# Variants of a minibinder against ApaG

The target is protein ApaG from *Chromohalobacter salexigens*.

Target sequence: MSELVEHIQVHVEPEYQAGESAPGDQRYVFSYTITVHNRSAHSIQLLARHWKITQSSGKVQEVRGKGVIGQQPLIGPGQQFRYTSRAVLDGPVGVMEGSYTCLDTTEQRAFEVPIAAFRLAGPNQVH

Starting binder sequence: SLSPEERSELRAIIALFKILAEDAIRAAARRASGGKEDELDADAYGSDDPEGDRRSYQLYSKLLSNFLRQVSQ

Computed backbone of the complex, before any changes:
């Protein structure tokens, strides 16, 4: 039973960035602020991210990379890490989902933390 | 056969190696294109950190070795 992942909470706050977007050029910029809250008794380290981005056109793209925002944060018991990054879509609506791959530094074991799908939508797409 | 927990751990280790490979491919493509790239995820890093890459490879290899030893018991 992998109990550790059940104590890692991921909260996502997406926001459309009108000032950085250019809909006439099919460029839609969204920020997303993520909070990773470690509610476990172990220290964890966020080693890597995997994103799957599905756009309104049906286009699916995947991104894998080391860390987040150039960091591999160590998150202690009861602590959290918060960061903001961006996604650039070629349509006004998309969905992001994925996972972090983390290290349980207490047990020295890798595990994945799923990130539930969240919607990226421009201002006229929320009704 | 592996337990559900062991399969999950193996998947996590494999994901780490995939990322090393994809970072290498991305870096090679960036050099070939003269630095041009599509920016789907602005969280992308262009940092060239050979020491960090070596440390990552060493860590992931240790995680795999420990996993294989554990399941062979």
């Amino acid at each position: 039973m992998s109990e550790l992942v059940e104590h890692i909470q991921v909260h996502v706050e997406p926001e459309y960035q009108a000032g950085e977007s250019a809909p006439g050029d099919q460029r839609y910029v969204f920020s997303y602020t993520i909070t990773v809250h470690n509610r476990s008794a172990h220290s964890i380290q966020l080693l890597a991210r995997h994103w799957k981005i599905t756009q309104s056109s049906g286009k699916v793209q995947e991104v894998r990379g080391k860390g987040v925002i150039g960091q591999q944060p160590l998150i202690g018991p009861g602590q959290q890490f918060r960061y903001t990054s961006r996604a650039v879509l070629d349509g006004p609506v998309g969905v992001m989902e994925g996972s972090y791959t983390c290290l349980d530094t207490t047990e020295q074991r890798a595990f994945e933390v799923p990130i539930a799908a969240f919607r990226l939508a421009g201002p006229n797409q929320v009704h | 056969s592996l337990s559900p927990e062991e399969r999950s751990e193996l998947r996590a280790i494999i994901a780490l190696f995939k990322i090393l490979a994809e970072d290498a491919i991305r870096a090679a493509a960036r050099r070939a294109s003269g630095g041009k790239e599509d920016e789907l995820d602005a969280d992308a890093y262009g940092s060239d950190d050979p020491e960090g890459d070596r440390r990552s490879y060493q860590l992931y290899s240790k995680l795999l070795s420990n996993f294989l030893r554990q399941v062979s018991q």

All structures and binding effects here are computational predictions, not experimental measurements.

## D41F+D43S

Both aspartates lie in the binder's loop and form salt bridges with target R49. D41 also hydrogen-bonds to target Y32, and D43 to the backbone of target I69. According to the prediction, this mutant binds far worse than the starting design, which is retained. The model cannot place it reliably on the target. Removing both negative charges beside the arginine is a likely cause.

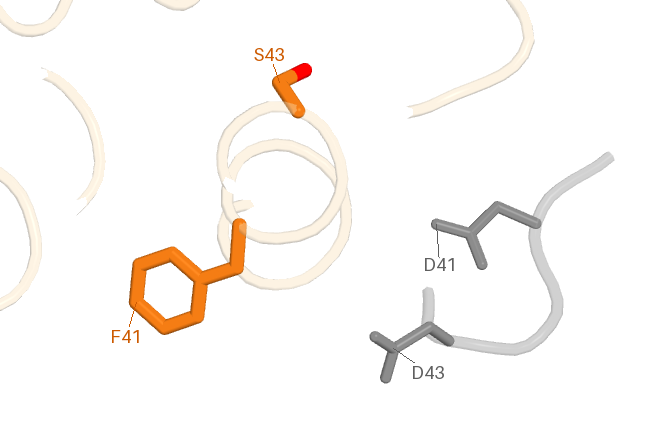
D41F+D43S is shown with old side chains gray and new ones orange; target residues, blue wherever drawn, do not appear in this view. Throughout, dashed lines are the polar contacts of just the one model drawn; only those that persist from model to model count as bonds in the text.

## A42P+Y45D+Q70R

In the binder's loop, A42 pairs its backbone with target R86, and Y45 lies against target K66. Q70, in helix 2, has no stable partner. The mutant is predicted to bind more tightly than the starting design, and all three edits are carried forward.

P42 nestles against target W51, I53 and M96, D45 meets target I69 and G70, and R70 rests on target R109 despite their like charges. Binder D43 replaces D41 as the partner of target Y32. Proline plausibly stiffens the loop while covering a nonpolar patch, but its contribution is not isolated.

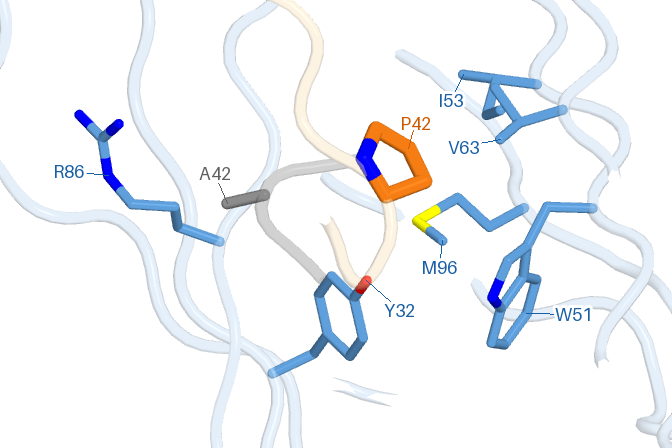
A42P is shown with target Y32, W51, I53, V63, R86 and M96.

## D23E+E39D

Binder D23, in helix 1, only grazes target residues R64 to K66. E39, in the loop, forms a salt bridge with target R27 and touches target V88. When these edits enter the best design so far, predicted binding is essentially unchanged, and neither is kept. E23 reaches the backbone of target K66, while D39 retains both partners. Conserving the charges probably makes the changes in length tolerable.

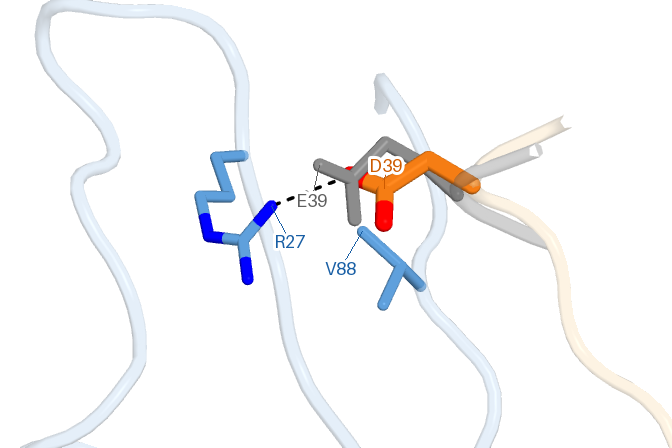
E39D is shown with target R27 and V88.

## E37P+L40E

In the binder's loop, E37 makes no lasting contact, while L40 leans on target Q61 and pairs its backbone with target V88. With these edits, the binder likely ranks alongside the best design so far in predicted affinity, and they are set aside. P37 stays free, and E40 still meets target Q61, now with a backbone hydrogen bond. Position 40 apparently need not be hydrophobic.

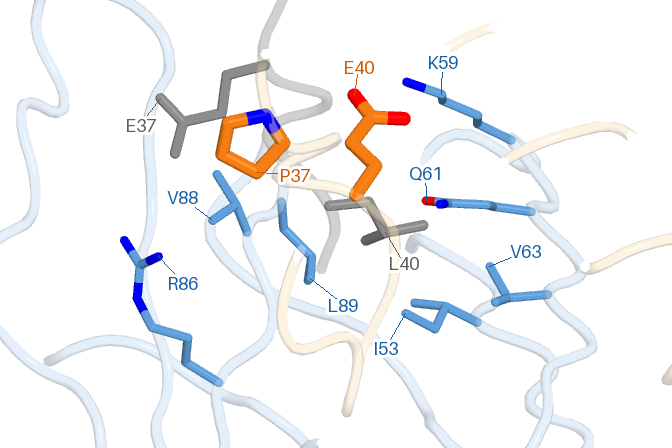
E37P+L40E is shown with target residues including I53, Q61, V63 and V88.

## K18E+D53A

Binder K18, in helix 1, sits near the like charge of target R64. D53, in helix 2, forms a salt bridge with target K66. The mutant is modelled to be about as good a binder as the best design so far and is not adopted. E18 only brushes the arginine, and A53 has no steady partner. Relief of a repulsion may offset the lost salt bridge, or both changes may matter little.

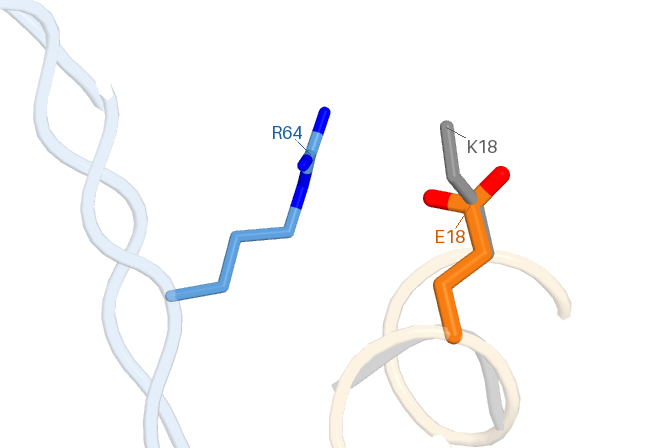
K18E is shown with target R64.

## D43G+D45Y

Binder D43 hydrogen-bonds to target Y32, W51 and Y83, and its loop neighbor D45 rests on target I69 and G70. The prediction has this mutant binding worse than the best design so far, so it is dropped. Both new residues merely skim the target. Glycine cannot replace the carboxylate's hydrogen bonds and may loosen the loop, although the tyrosine could share the blame.

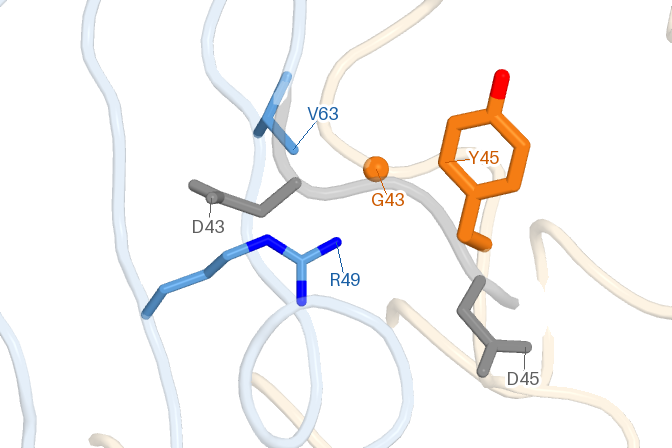
D43G+D45Y is shown with target R49 and V63.

## E9L+E39Q

Binder E9, in helix 1, lies against target R109, and E39, in the loop, pairs with target R27. This mutant is expected to bind less tightly than the best design so far and is discarded. The binder shifts, L9 and Q39 make only glancing contacts, and binder A12 leaves target A110 and F111. The acids may help position the binder by facing arginines at separate sites.

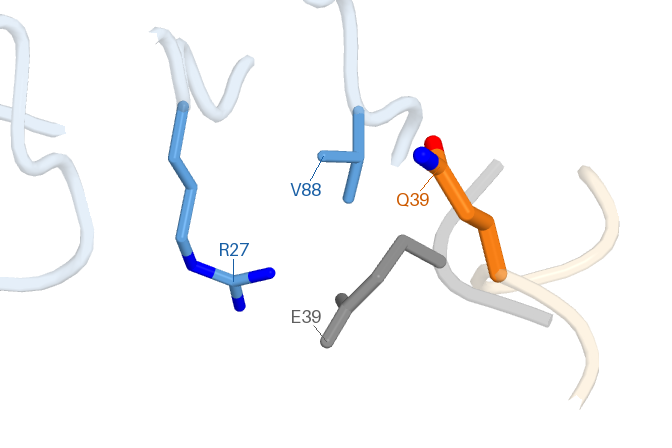
E39Q is shown with target R27 and V88.

## S8R+D41P+G52A

Binder S8, in helix 1, has no regular partner. D41, in the loop, forms a salt bridge with target R86, and G52, in helix 2, grazes target K66. When these edits are introduced into the best design so far, computed binding weakens slightly, and the mutant is not kept.

R8 pairs with target E3, and P41 contacts target Y32, W51, V63 and R86. However, the binder shifts and its L16 leaves target L47 and T101. That displacement and the lost salt bridge may outweigh the gains.

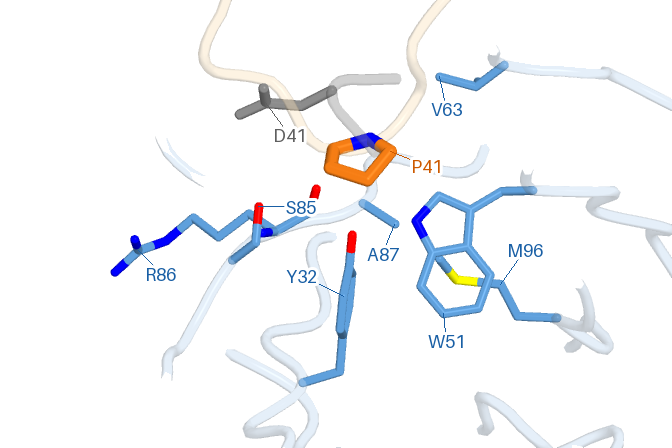
D41P is shown with target residues including Y32, W51, V63 and R86.

## L16N+P42Y

Binder L16, in helix 1, sits on target L47 and T101, while P42, in the loop, covers target W51, I53 and M96. With these edits, the binder ranks far below the best design so far in predicted affinity, and both are rejected. N16 loses target L47, and Y42 lies against target R86, A87 and V88 instead of the original patch. Asparagine is probably too polar for its site and tyrosine too large, though their effects cannot be separated.

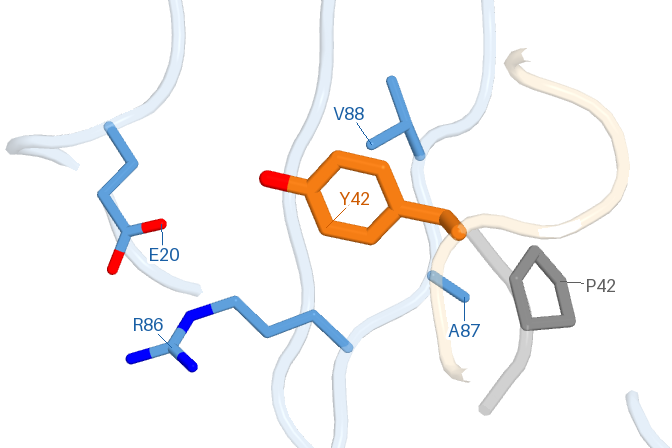
P42Y is shown with target E20, R86, A87 and V88.

## L16S+D53N

Binder L16 contacts target L47 and T101, and binder D53 pairs with target K66. The mutant is modelled as a far worse binder than the best design so far and is dropped. S16 scarcely reaches target T101, while N53 keeps a hydrogen bond to the lysine. Since losing D53 is tolerated in K18E+D53A, the missing nonpolar bulk at position 16 is the likelier cause.

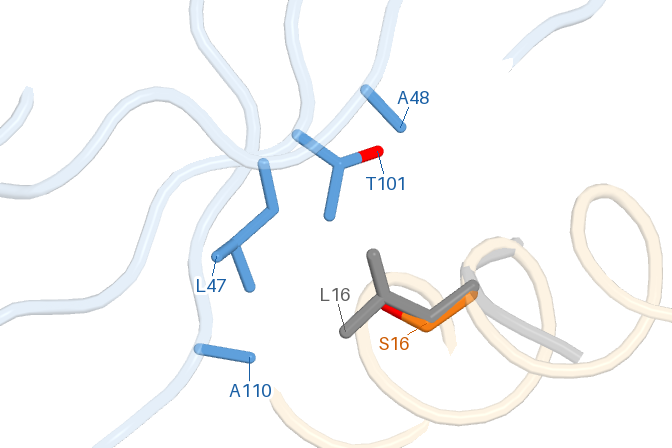
L16S is shown with target L47, A48, T101 and A110.

## E22Q+D23S+L40F

In the binder's first helix, E22 forms a salt bridge with target R64, and D23 lightly touches the same strand. L40, in the loop, meets target Q61 and V88. According to the prediction, the mutant binds worse than the best design so far, which stands. Q22 touches the arginine without a salt bridge, S23 remains peripheral, and F40 adds contacts with target I53 and V63. The extra packing apparently fails to repay the loss of negative charge beside a basic strand.

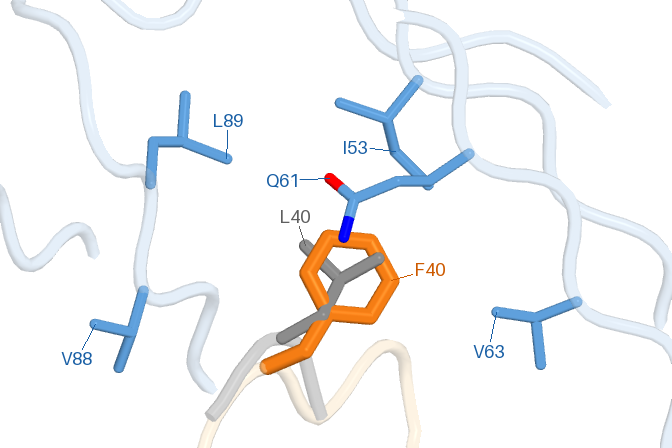
L40F is shown with target I53, Q61, V63, V88 and L89.

## D41E+D43Y+D49A

In the binder's loop, D41 pairs with target R86, D43 hydrogen-bonds to target Y32, W51 and Y83, and D49 skims target K66. This mutant is computed to bind less tightly than the best design so far and is not retained. E41 switches to target R49, and Y43 lies against target R49, V68, I69 and G70. As with glycine at position 43, losing the hydrogen bonds to the aromatic cluster is a plausible cause, though not an isolated one.

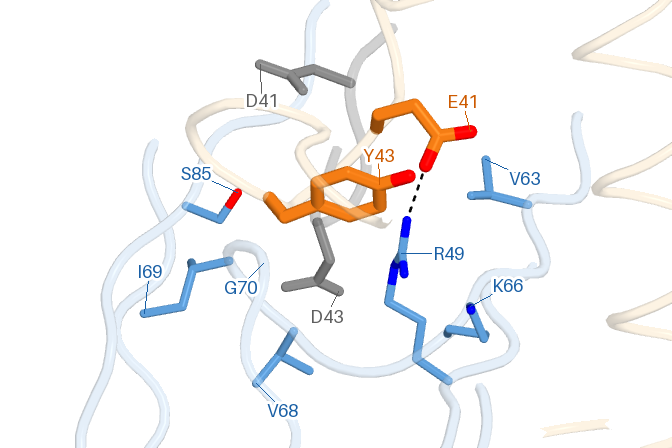
D41E+D43Y is shown with target residues including R49, V68, I69, G70 and S85.

## E37S+E39D+D45Y

In the binder's loop, E37 is free, E39 pairs with target R27, and D45 touches target I69 and G70. When these edits enter the best design so far, predicted binding weakens, so none is kept. D39 lacks the salt bridge and takes over from binder L40 in pairing with the backbone of target V88. Y45 hydrogen-bonds to the backbone of target G70. Because E39D and another change at position 37 are tolerated in earlier mutants, suspicion falls on D45Y or on the combination.

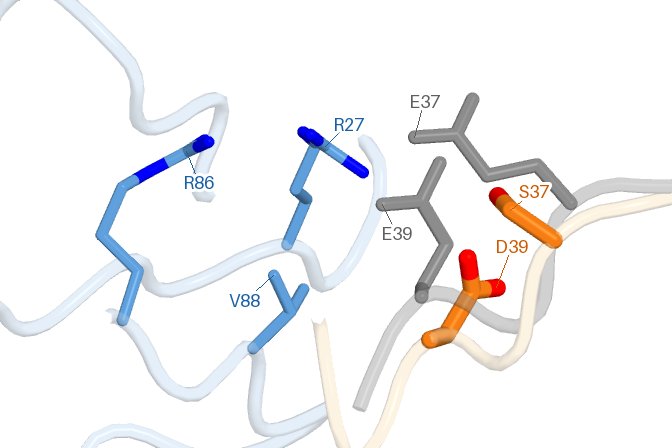
E37S+E39D is shown with target R27, R86 and V88.

## P42L+L63W

Binder P42 occupies the patch formed by target W51, I53 and M96, and L63, in helix 2, touches target L103. With these edits, predicted affinity falls far below that of the best design so far, and the mutant is rejected. L42 contacts target Y32, W51, V63, A87 and M96, and W63 adds target L47, but binder E39 loses its partners. The new contacts do not readily explain so large a loss; added bulk or a more flexible loop may contribute.

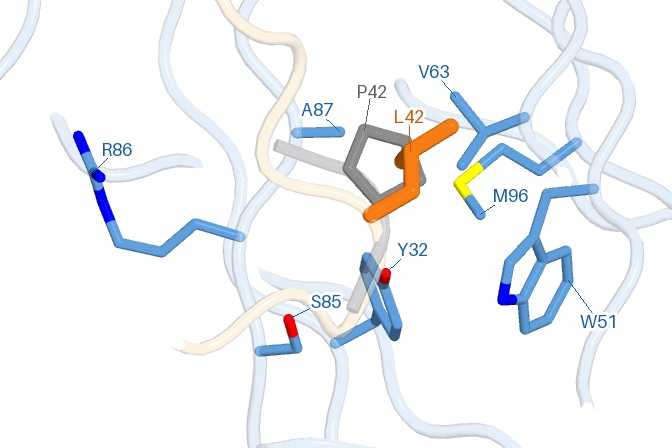
P42L is shown with target residues including Y32, W51, V63, A87 and M96.

## S8R+K18E

In the binder's first helix, S8 has no stable contact, and K18 lies near the positive charge of target R64. The mutant is predicted to be a better binder than the best design so far, and both edits are carried forward. R8 forms a salt bridge with target E3, and E18 forms one with target R64. Complementary charge probably explains the gain. Each edit appears earlier without benefit, so either its companions there mask its value or the two work best together.

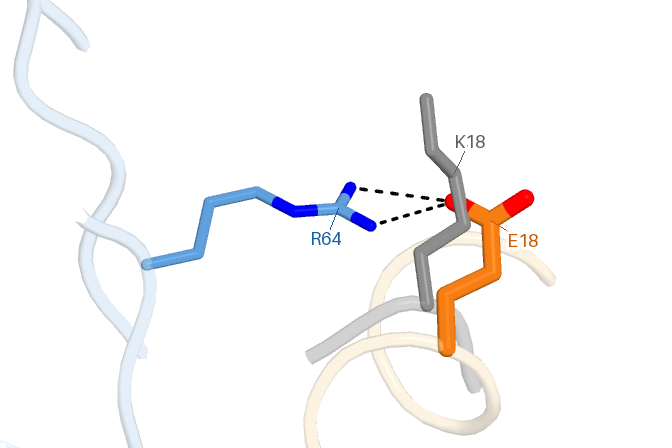
K18E is shown with target R64.

## D45E+S47Q

In the current model of the binder's loop, D45 only brushes target R49 and K66, and S47 has no steady partner. According to the prediction, the mutant probably binds worse than the best design so far, and it is set aside. E45 forms a salt bridge with target R49, while Q47 remains free. Binder E18 loses its bridge to target R64, and binder L16 leaves target T101, which may cost more than the new pair provides.

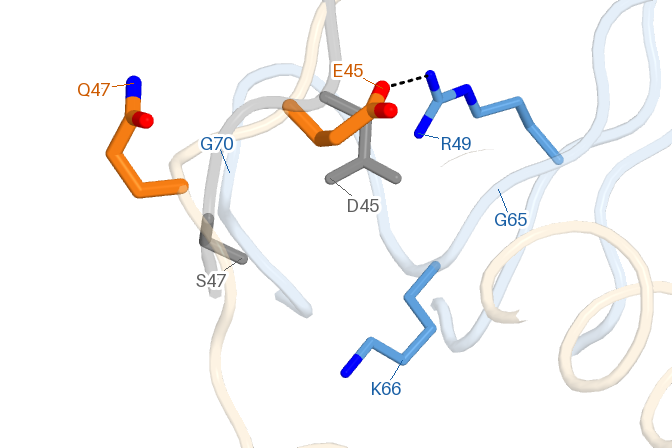
D45E+S47Q is shown with target R49, G65, K66 and G70.

## I19A+G52A

Binder I19, in helix 1, presses against target A48, R64 and G65, while G52, in helix 2, makes no persistent contact. The mutant is predicted to bind more tightly than the best design so far, and both edits are kept.

A19 touches only target G65, and A52 stays off the interface. Nearby, binder L20 gains contact with target K66, binder D23 meets target G65, and binder E22 hydrogen-bonds to the backbone of target R64. A smaller residue at 19 may let the helix settle against the strand, while alanine at 52 may stabilize helix 2. Neither edit is tested alone.

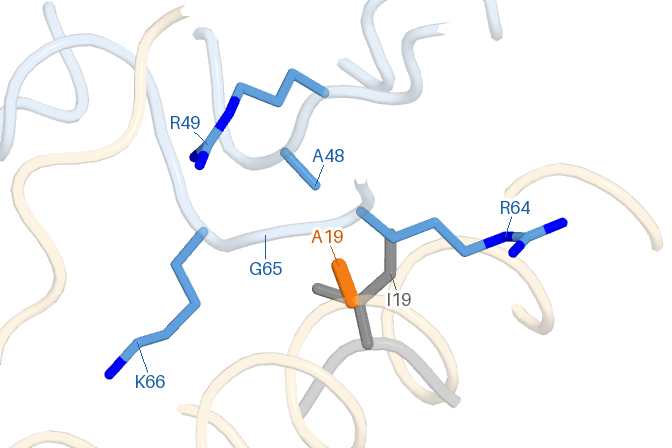
I19A is shown with target A48, R49, R64, G65 and K66.

## S8R+K18E+I19A+A42P+Y45D+G52A+Q70R

The best design overall combines these edits. It is predicted to bind far better than the starting design, and its interface is modelled with confidence.

Final binder sequence: SLSPEERRELRAIIALFEALAEDAIRAAARRASGGKEDELDPDADGSDDPEADRRSYQLYSKLLSNFLRRVSQ

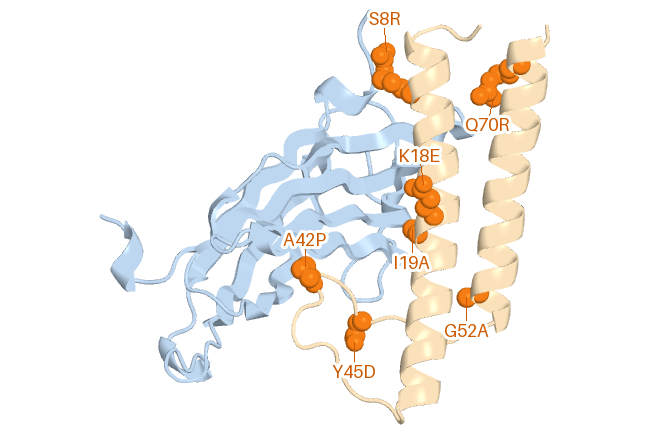
The whole complex is shown with the target pale blue, the binder pale orange and the side chains that differ from the start as orange spheres.

## What ApaG wants from a binder

Along helix 1, the predictions favor a nonpolar center flanked by complementary charges. Binder L16 covers target L47 and T101, and small residues at 12 and 19 fit against target A110 and G65, respectively. A base at binder position 8 meets target E3, while acids at 18 and 22 meet target R64. Helix 2 adds L63 against target L103.

In the loop, the predictions favor proline at 42 against target W51, I53 and M96, aspartate at 43 to accept hydrogen bonds from target Y32, W51 and Y83, and an acid at 39 facing target R27. Aspartate also appears preferable at binder position 45, whereas 37 and 40 seem more permissive.

The changes to avoid, judging from mutants that each combine several edits, are polar residues at binder position 16, bulky ones at 42, replacement of D43, and neutralizing the acids at 22 and 39. Added contacts often bring no predicted benefit when they come at the expense of these interactions.